An exposed strand edge poses a double problem for a binder: its backbone offers hydrogen bonds that demand precise alignment, while the greasy side chains around it need a matching surface. The site on SixA, a bacterial phosphohistidine phosphatase, combines such an edge with a short helix and a tail that mix hydrophobic and charged residues.

The target sequence: MLLYLFRHGVAIDPADPECPPDAERPLTREGIEKTRLAARGLRKLGVKPDLILSSPLVRAIETAEIVARELGWAKEKIHRTAALEPDSDPAELLKELARLKKESVLCAGHAPHLDELIARAVGVRVAFTGLKKAGAACLEFASPASSRGVLLWLLPPKVLRQLEG

The starting design, a 78-residue minibinder: MSAEELLRKFLLAILKSGEKSPKSKIYPSPYPYSDDASYLVININNGSDEQEIFLRAKSPKEAEELAEAAVKYLYKNR

In silico complex, binder last:
């Protein structure tokens, strides 16, 4: 199984006096554009997920919708899961993925949860990555039911945006 | 897609971004805690922002070869 991890794009600053409740924080205009360009970079790499999962938070859903559109998917192919919420246990997402038995999945989520997921998947206790907003990582598992994966690549948004040339 | 093909794409994107600087570092890493798992790490540092690229190699030897190729590509083309 190929697992793509995508950290949501830039959202309204929580310190902004006009900031809505955390779950409702939308992407900024610049966050939308940079996420779109990063998603085009995923297309250049040949990213073709069988399923898109998202955290239910607005900034993650909006990110997943942008990624789906740029990859040629309809919005209806985005499934929400609480297992991608910022304070979720990474083990719960890995169990969900094993039950899905998909060949490739893209997940829109949050830091530090995504970095903790990478660490757990490769079998280390302490996170060693710092995935940026609108950045992506790719993991490979020998099978959907595998307990251990390998990090194939991790890319910052600046590199993703330039892959489309 | 092989590690070499991916690296070629990443290096071209780094050049197009204009983010390469003297503070950037390119090195092989034996992380994570496995003799079979080796990575090329490219740290892009422009003095105010720092971002990392990870690319899996098949071996520590391949990671070293990829690092040498990346240095040659990014700094010989300038």
């Amino acid at each position: 199984m190929l697992l793509y991890l995508f950290r949501h794009g830039v959202a309204i600053d929580p310190a902004d006096p006009e900031c809505p409740p955390d779950a409702e924080r939308p992407l900024t205009r610049e966050g939308i554009e940079k996420t779109r360009l990063a998603a085009r970079g995923l297309r250049k790499l040949g990213v073709k997920p069988d399923l898109i999962l998202s955290s239910p938070l607005v900034r993650a859903i909006e990110t997943a919708e942008i990624v789906a559109r740029e990859l040629g998917w309809a919005k209806e192919k985005i499934h929400r899961t609480a297992a991608l919420e910022p304070d979720s246990d990474p083990a719960e997402l890995l169990k969900e993925l094993a039950r899905l038995k998909k060949e490739s999945v893209l997940c829109a989520g949050h830091a530090p949860h995504l970095d903790e997921l990478i660490a757990r998947a490769v079998g280390v206790r302490v996170a060693f990555t710092g995935l940026k907003k609108a950045g992506a990582a790719c993991l490979e598992f020998a099978s959907p039911a595998s307990s251990r994966g390998v990090l194939l690549w991790l890319l910052p948004p600046k590199v993703l945006r330039q892959l489309e040339g | 897609m092989s590690a070499e093909e991916l690296l070629r794409k990443f290096l071209l994107a780094i050049l197009k971004s204009g983010e390469k600087s003297p503070k950037s570092k390119i090195y092989p890493s034996p992380y994570p805690y496995s003799d079979d798992a080796s990575y090329l790490v490219i740290n892009i540092n422009n003095g105010s922002d720092e971002q990392e690229i990870f690319l899996r190699a098949k071996s520590p030897k391949e990671a070293e070869e990829l690092a040498e190729a990346a240095v040659k590509y990014l700094y010989k083309n300038r």

In the starting model, the binder's third strand paired with that edge, F54 and R56 forming backbone hydrogen bonds to the target's L154 and L152. Its first helix lay across the target's C-terminal segment. All mutations below were in the binder, and residues numbered above 100 always belong to SixA. Structures and outcomes alike were computed rather than measured, with each change in binding reflecting how a structure prediction model rated that variant's interface.

The first design carried Y33V, in the first strand, where the tyrosine rested against the target's V124. The mutation was predicted to be beneficial. Valine contacted F128 instead, and the binder's D49 switched its salt bridge from K158 to K132. A compact, β-branched side chain suits a strand and may have fitted this hydrophobic loop more easily. This design became the current lead.

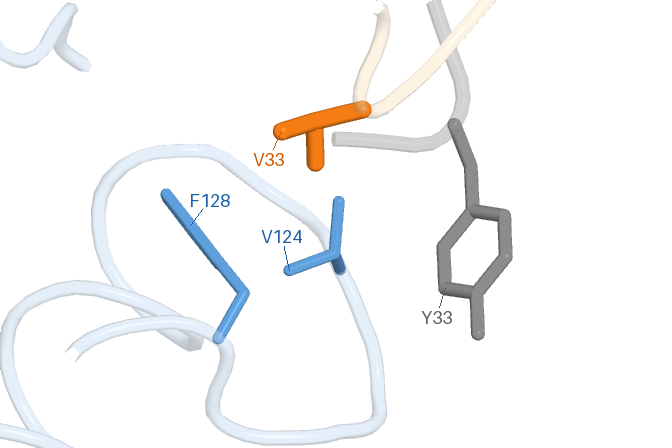
Y33V near target V124 and F128, with the old binder overlaid on the new pose, the old side chain in gray, the new one in orange and target residues in blue. Only one of the repeated predictions is pictured each time, with dashes for its possible hydrogen bonds; a bond that most other predictions lack is treated as absent in the text.

The next design combined K16R, S17A and F54W. On the helix, K16 touched Q162 and formed a salt bridge with E164, while S17 only brushed K158 and Q162. F54 sat among F128, T129, L151 and L154. The combination underperformed in silico. Arginine traded the salt bridge for hydrogen bonds to the backbone of Q162 and L163, and the binder's K9 lost its hydrogen bond to the E164 backbone. Alanine and tryptophan kept their predecessors' partners. A looser hold on E164 could explain the loss, though so could the larger ring.

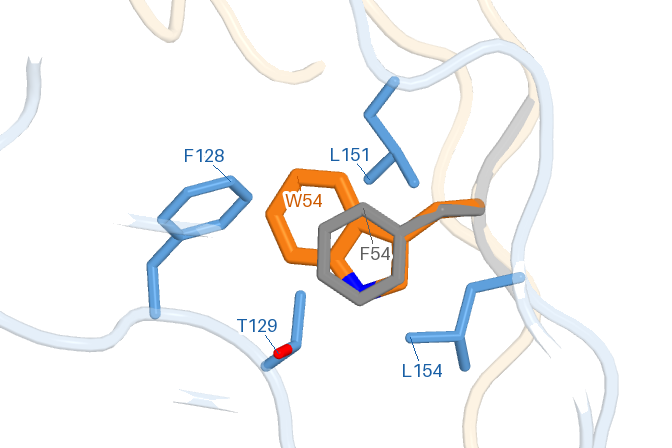
F54W among target F128, T129, L151 and L154.

K16E, on its own, reversed the charge of the lysine that met Q162 and E164. It was predicted to impair binding severely. The glutamate found no stable partner, K9 again let go of E164, and contacts shifted along the helix, with F10 leaving W153 and A13 leaving L163. Repulsion between the new carboxylate and the target's acidic tail was the likely cause.

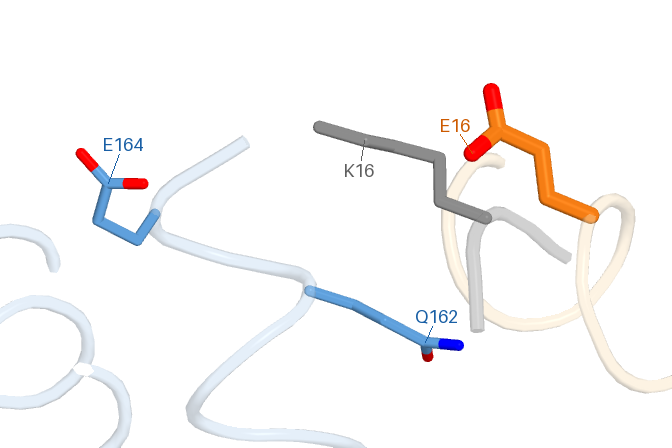
K16E beside target Q162 and E164.

A13G, Y31F and Q51K came as a set. A13 nestled against V159, Q162 and L163, Y31 leaned on F128, and Q51 lay against P156. This design came out far behind in the prediction. The model could not place the binder with confidence, leaving no new contacts to interpret. Glycine removes a packing methyl group and tends to destabilize helices, which made A13G a plausible suspect, but its effect was not isolated.

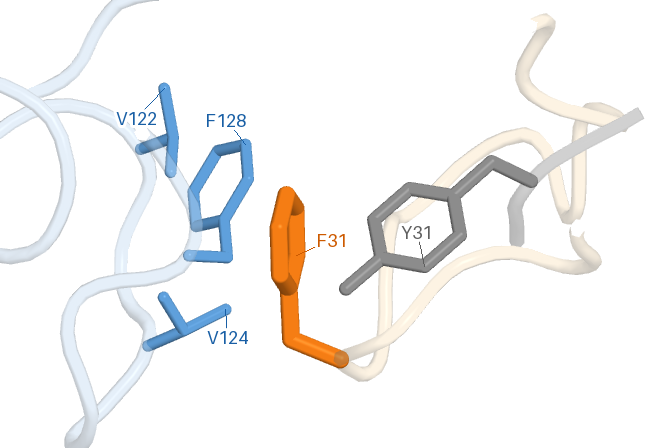
Y31F near target V122, V124 and F128, with the variant overlaid on the earlier design's pose.

Another design introduced K9L, E19L and L55A. K9 donated a hydrogen bond to the E164 backbone, E19 made a salt bridge with K158, and L55, on the third strand, grazed L152. The result was computed to be strongly unfavorable. L9 only skimmed the target's K44, L45 and L163, L19 lay against K158 without a charge to pair, and the binder's K16 lost its bridge to E164. A55 still grazed L152. Removing polar links from the helix probably hurt, and shortening L55 may also have weakened the binder's own packing.

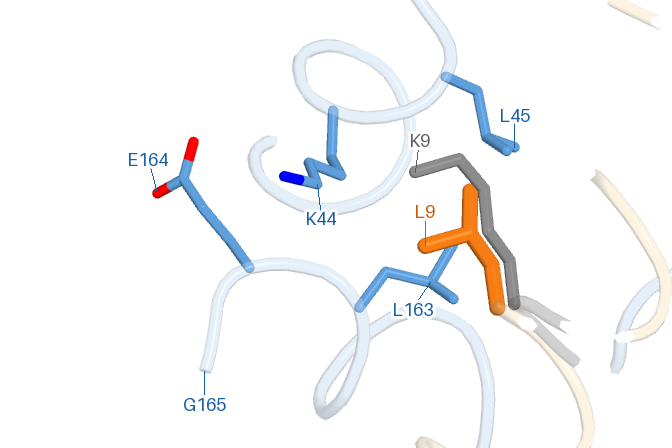
K9L with target K44, L45, L163, E164 and G165.

Then came L12K, Y39F and I53V. On the helix, L12 had no lasting contact with SixA. Y39, in the second strand, touched L151, and I53, in the third, met L155, P156 and V159. Together they were predicted to improve binding. K12 formed a salt bridge to E164 alongside K16, F39 reached F128 as well as L151, and V53 kept L155 and P156 while the binder's I14 picked up V159. D49 also returned to K158, replacing E19 as its charged partner. Both the added positive charge and the broader aromatic packing could have helped, so no single mutation earned the credit. All three joined Y33V in the current lead.

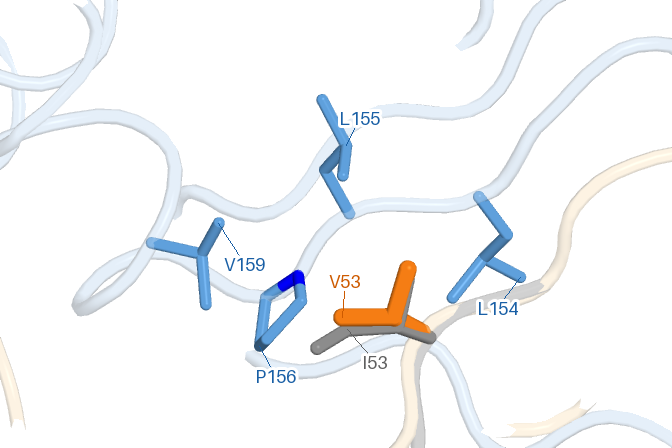
I53V beside target L154, L155, P156 and V159.

The trio K16R, S17A and F54W was then applied to this background. Here K16 contacted Q162 and E164, S17 rested on K158, and F54 occupied its usual patch. The design came out behind the current lead. R16 touched Q162 and G165 but made no salt bridge, and A17 stayed on K158. W54 kept the strand pairing but lost T129, while the binder's F39 slipped off F128. As before, weaker engagement of the tail or an oversized ring could have been responsible.

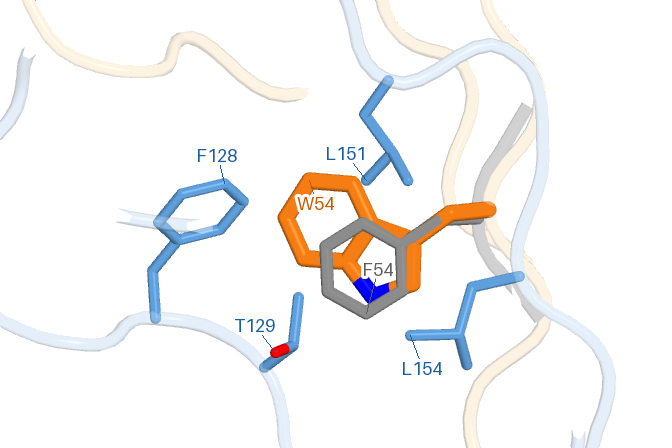
F54W with the surrounding target residues F128, T129, L151 and L154.

E4K reversed a charge near the start of the helix, at a residue with no consistent target contact. It was predicted to be highly deleterious. The lysine found no partner either, yet the binder lost its V33 contact with F128, its D49 bridge to K158 and a backbone hydrogen bond between E50 and K132. Direct contacts did not explain this. One possibility is that glutamate stabilized the helix, since negative charge is favorable near a helix's N-terminus.

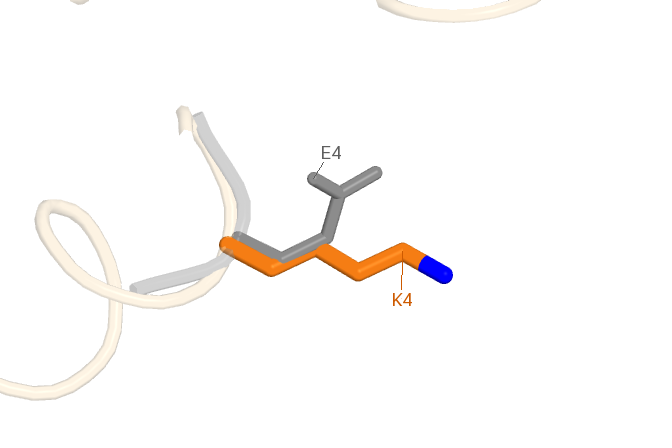
E4K on the binder, with no target residue near enough to be drawn.

In the second strand, A37H replaced an alanine that made only glancing contact with V122. The mutation was predicted to be neutral. Histidine settled against V122 and hydrogen-bonded to its backbone, but that gain may have been offset by the cost of stripping water from polar groups. The current lead kept its alanine.

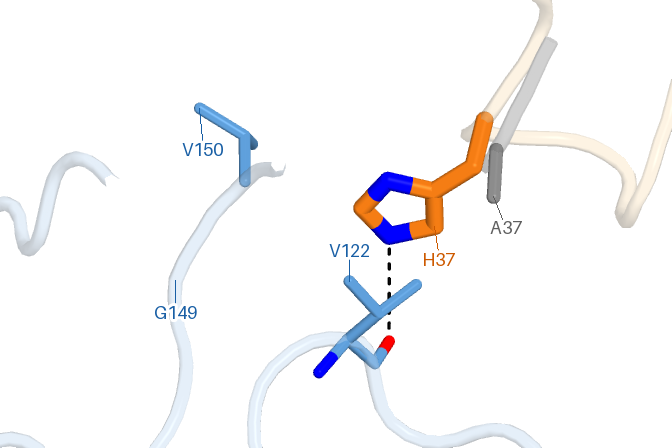
A37H near target V122, G149 and V150.

A37H appeared again alongside K16R and S29R. Beforehand, A37 brushed V122, K16 held Q162 and E164, and S29, in the first strand, had no regular partner. This design came out level with the current lead in the prediction and was not kept. H37 again bonded to V122 and also touched V150, while R29 stayed unengaged. This time R16 preserved the E164 salt bridge, suggesting that arginine could be tolerated when that pairing survived.

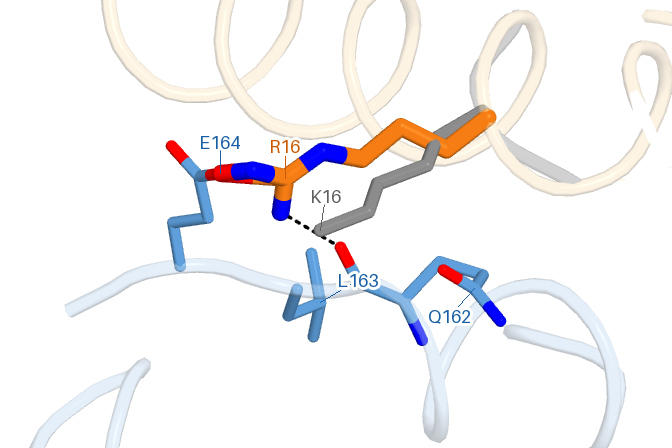
K16R beside target Q162, L163 and E164.

E52Y altered a third-strand glutamate at the fringe of L154 and P156. It underperformed badly in silico. Tyrosine remained just as peripheral, while the binder's F39 lost F128, D49 lost K158 and E50 lost its bond to K132. The position's own contacts offered no explanation, though the bulky ring or the missing charge may have shifted the strand and its preceding loop.

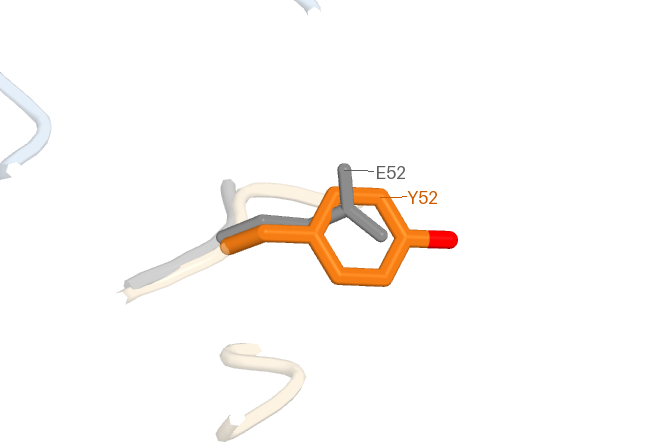
E52Y on the binder, with no target residue within drawing range.

A further design brought together F10W, I44Q and E52F. The binder's F10 pressed against W153 and L155, its I44 lightly touched V159, and E52 bordered L154 and P156. The set was computed to be very unfavorable, and no reliable binding arrangement emerged. Tryptophan might have crowded the helix contact, glutamine might have disturbed the binder's core, and E52F echoed the aromatic substitution just tried.

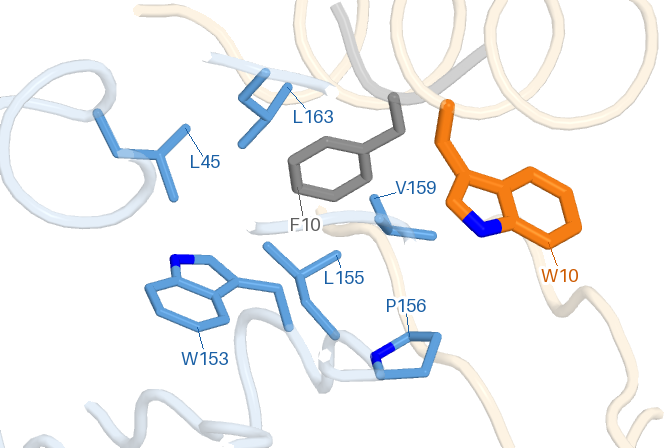
F10W among target L45, W153, L155, P156, V159 and L163.

K16R and E52Y were next combined with S59N. K16 engaged Q162 and E164, E52 scarcely reached L154 and P156, and S59 sat in a loop without a stable target contact. Predicted binding was sharply impaired. R16 hydrogen-bonded to the Q162 backbone but lacked the salt bridge, Y52 and N59 gained nothing, and both V33 and F39 came away from F128. Since E52Y alone had caused a large drop, it could have accounted for much of this one.

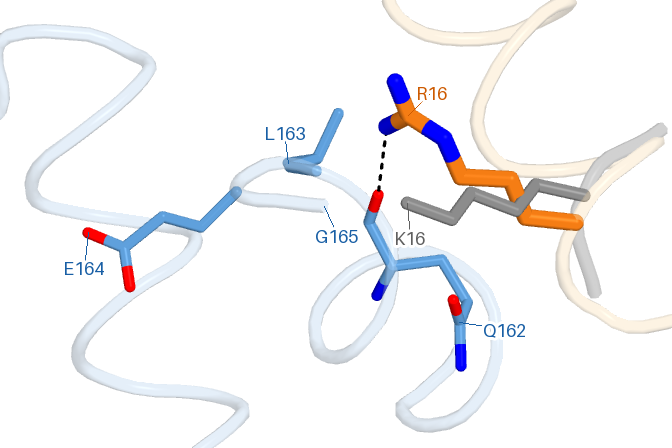
K16R with target Q162, L163, E164 and G165.

Y31E, E50V and R78S changed three separate regions. Y31 lay against F128, E50 had its backbone hydrogen bond with K132, and the terminal R78 made no persistent contact. The design was predicted to be deleterious. E31 left F128 and only grazed R148, V50 lost the hydrogen bond, and S78 remained uninvolved. Putting a carboxylate in place of a ring beside a hydrophobic patch seemed a likely cost, though the change at position 50 may have contributed.

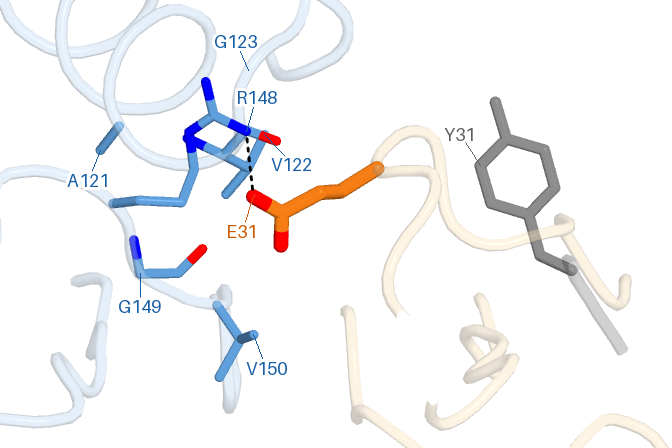
Y31E near target V122, R148 and V150, with the old binder overlaid on the new pose.

The single mutation K16H replaced the lysine that lay on Q162 and paired with E164. It fell far behind in the prediction. Histidine kept both neighbors, but the salt bridge became a hydrogen bond. Because histidine is shorter and mostly uncharged at neutral pH, this suggested that the position needed a positive charge with enough reach.

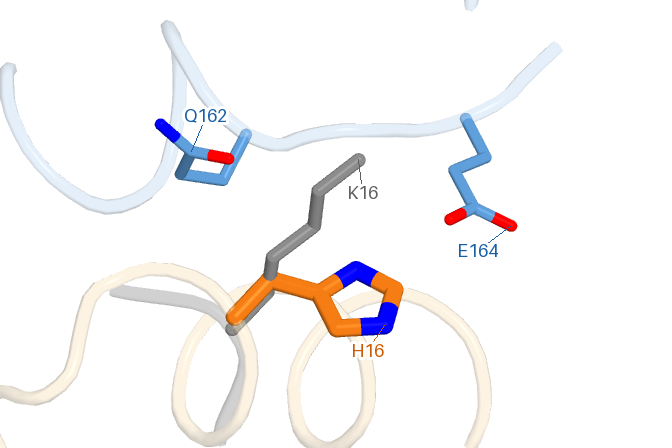
K16H next to target Q162 and E164.

F10R, S34E and F54L were made together. F10 covered W153 and L155, S34 just reached V124 from the first strand, and F54 contacted F128, T129, L151 and L154. The combination was predicted to impair binding greatly, and the model gave no trustworthy placement. Putting a charge against a hydrophobic surface while shrinking the central aromatic residue may have undermined both the helix and strand contacts, but the three effects could not be separated.

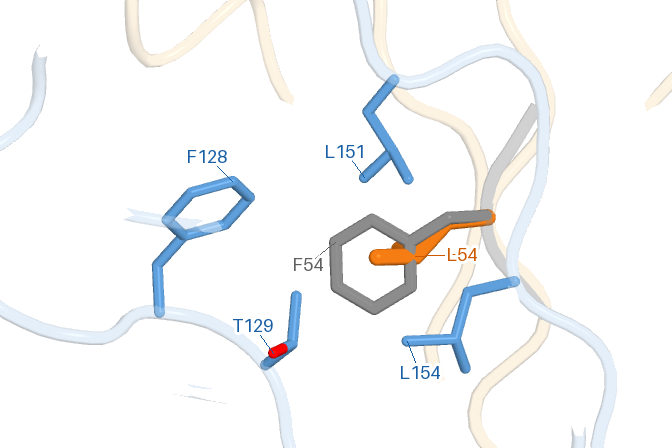
F54L among target F128, T129, L151 and L154.

The best design overall carried L12K, Y33V, Y39F and I53V. It far outperformed the starting design in silico, and its interface was predicted with confidence.

Its sequence: MSAEELLRKFLKAILKSGEKSPKSKIYPSPYPVSDDASFLVININNGSDEQEVFLRAKSPKEAEELAEAAVKYLYKNR

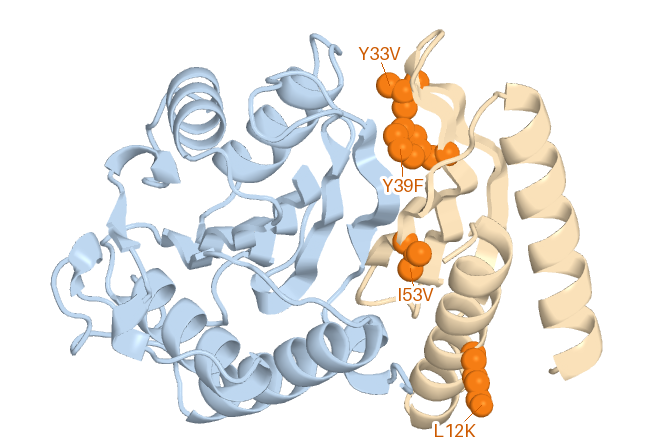
The final complex, with the target in pale blue, the binder in pale orange and side chains that differ from the start as orange spheres.

For this face of SixA, the predictions favored a paired strand surrounded by hydrophobic packing. Binder positions 54 and 56 supplied the backbone hydrogen bonds to L154 and L152. Aromatic rings at 31, 39 and 54, with a compact valine at 33, gathered around the target's F128. Phenylalanine at 10, a small alanine at 13 and aliphatic side chains at 14 and 53 covered the stretch from W153 to L163, although most of these preferences were tested only in combination or not at all.

Around that core, the predictions favored complementary charge: lysines at 9, 12 and 16 facing E164 and its backbone, and aspartate at 49 facing K158. The clearest case was for a long, positively charged side chain at 16. They argued against glutamate or histidine there, tyrosine at 52 and lysine at 4, even though the last two sat at or beyond the edge of the interface. More tentatively, they discouraged replacing the phenylalanines at 10 and 54.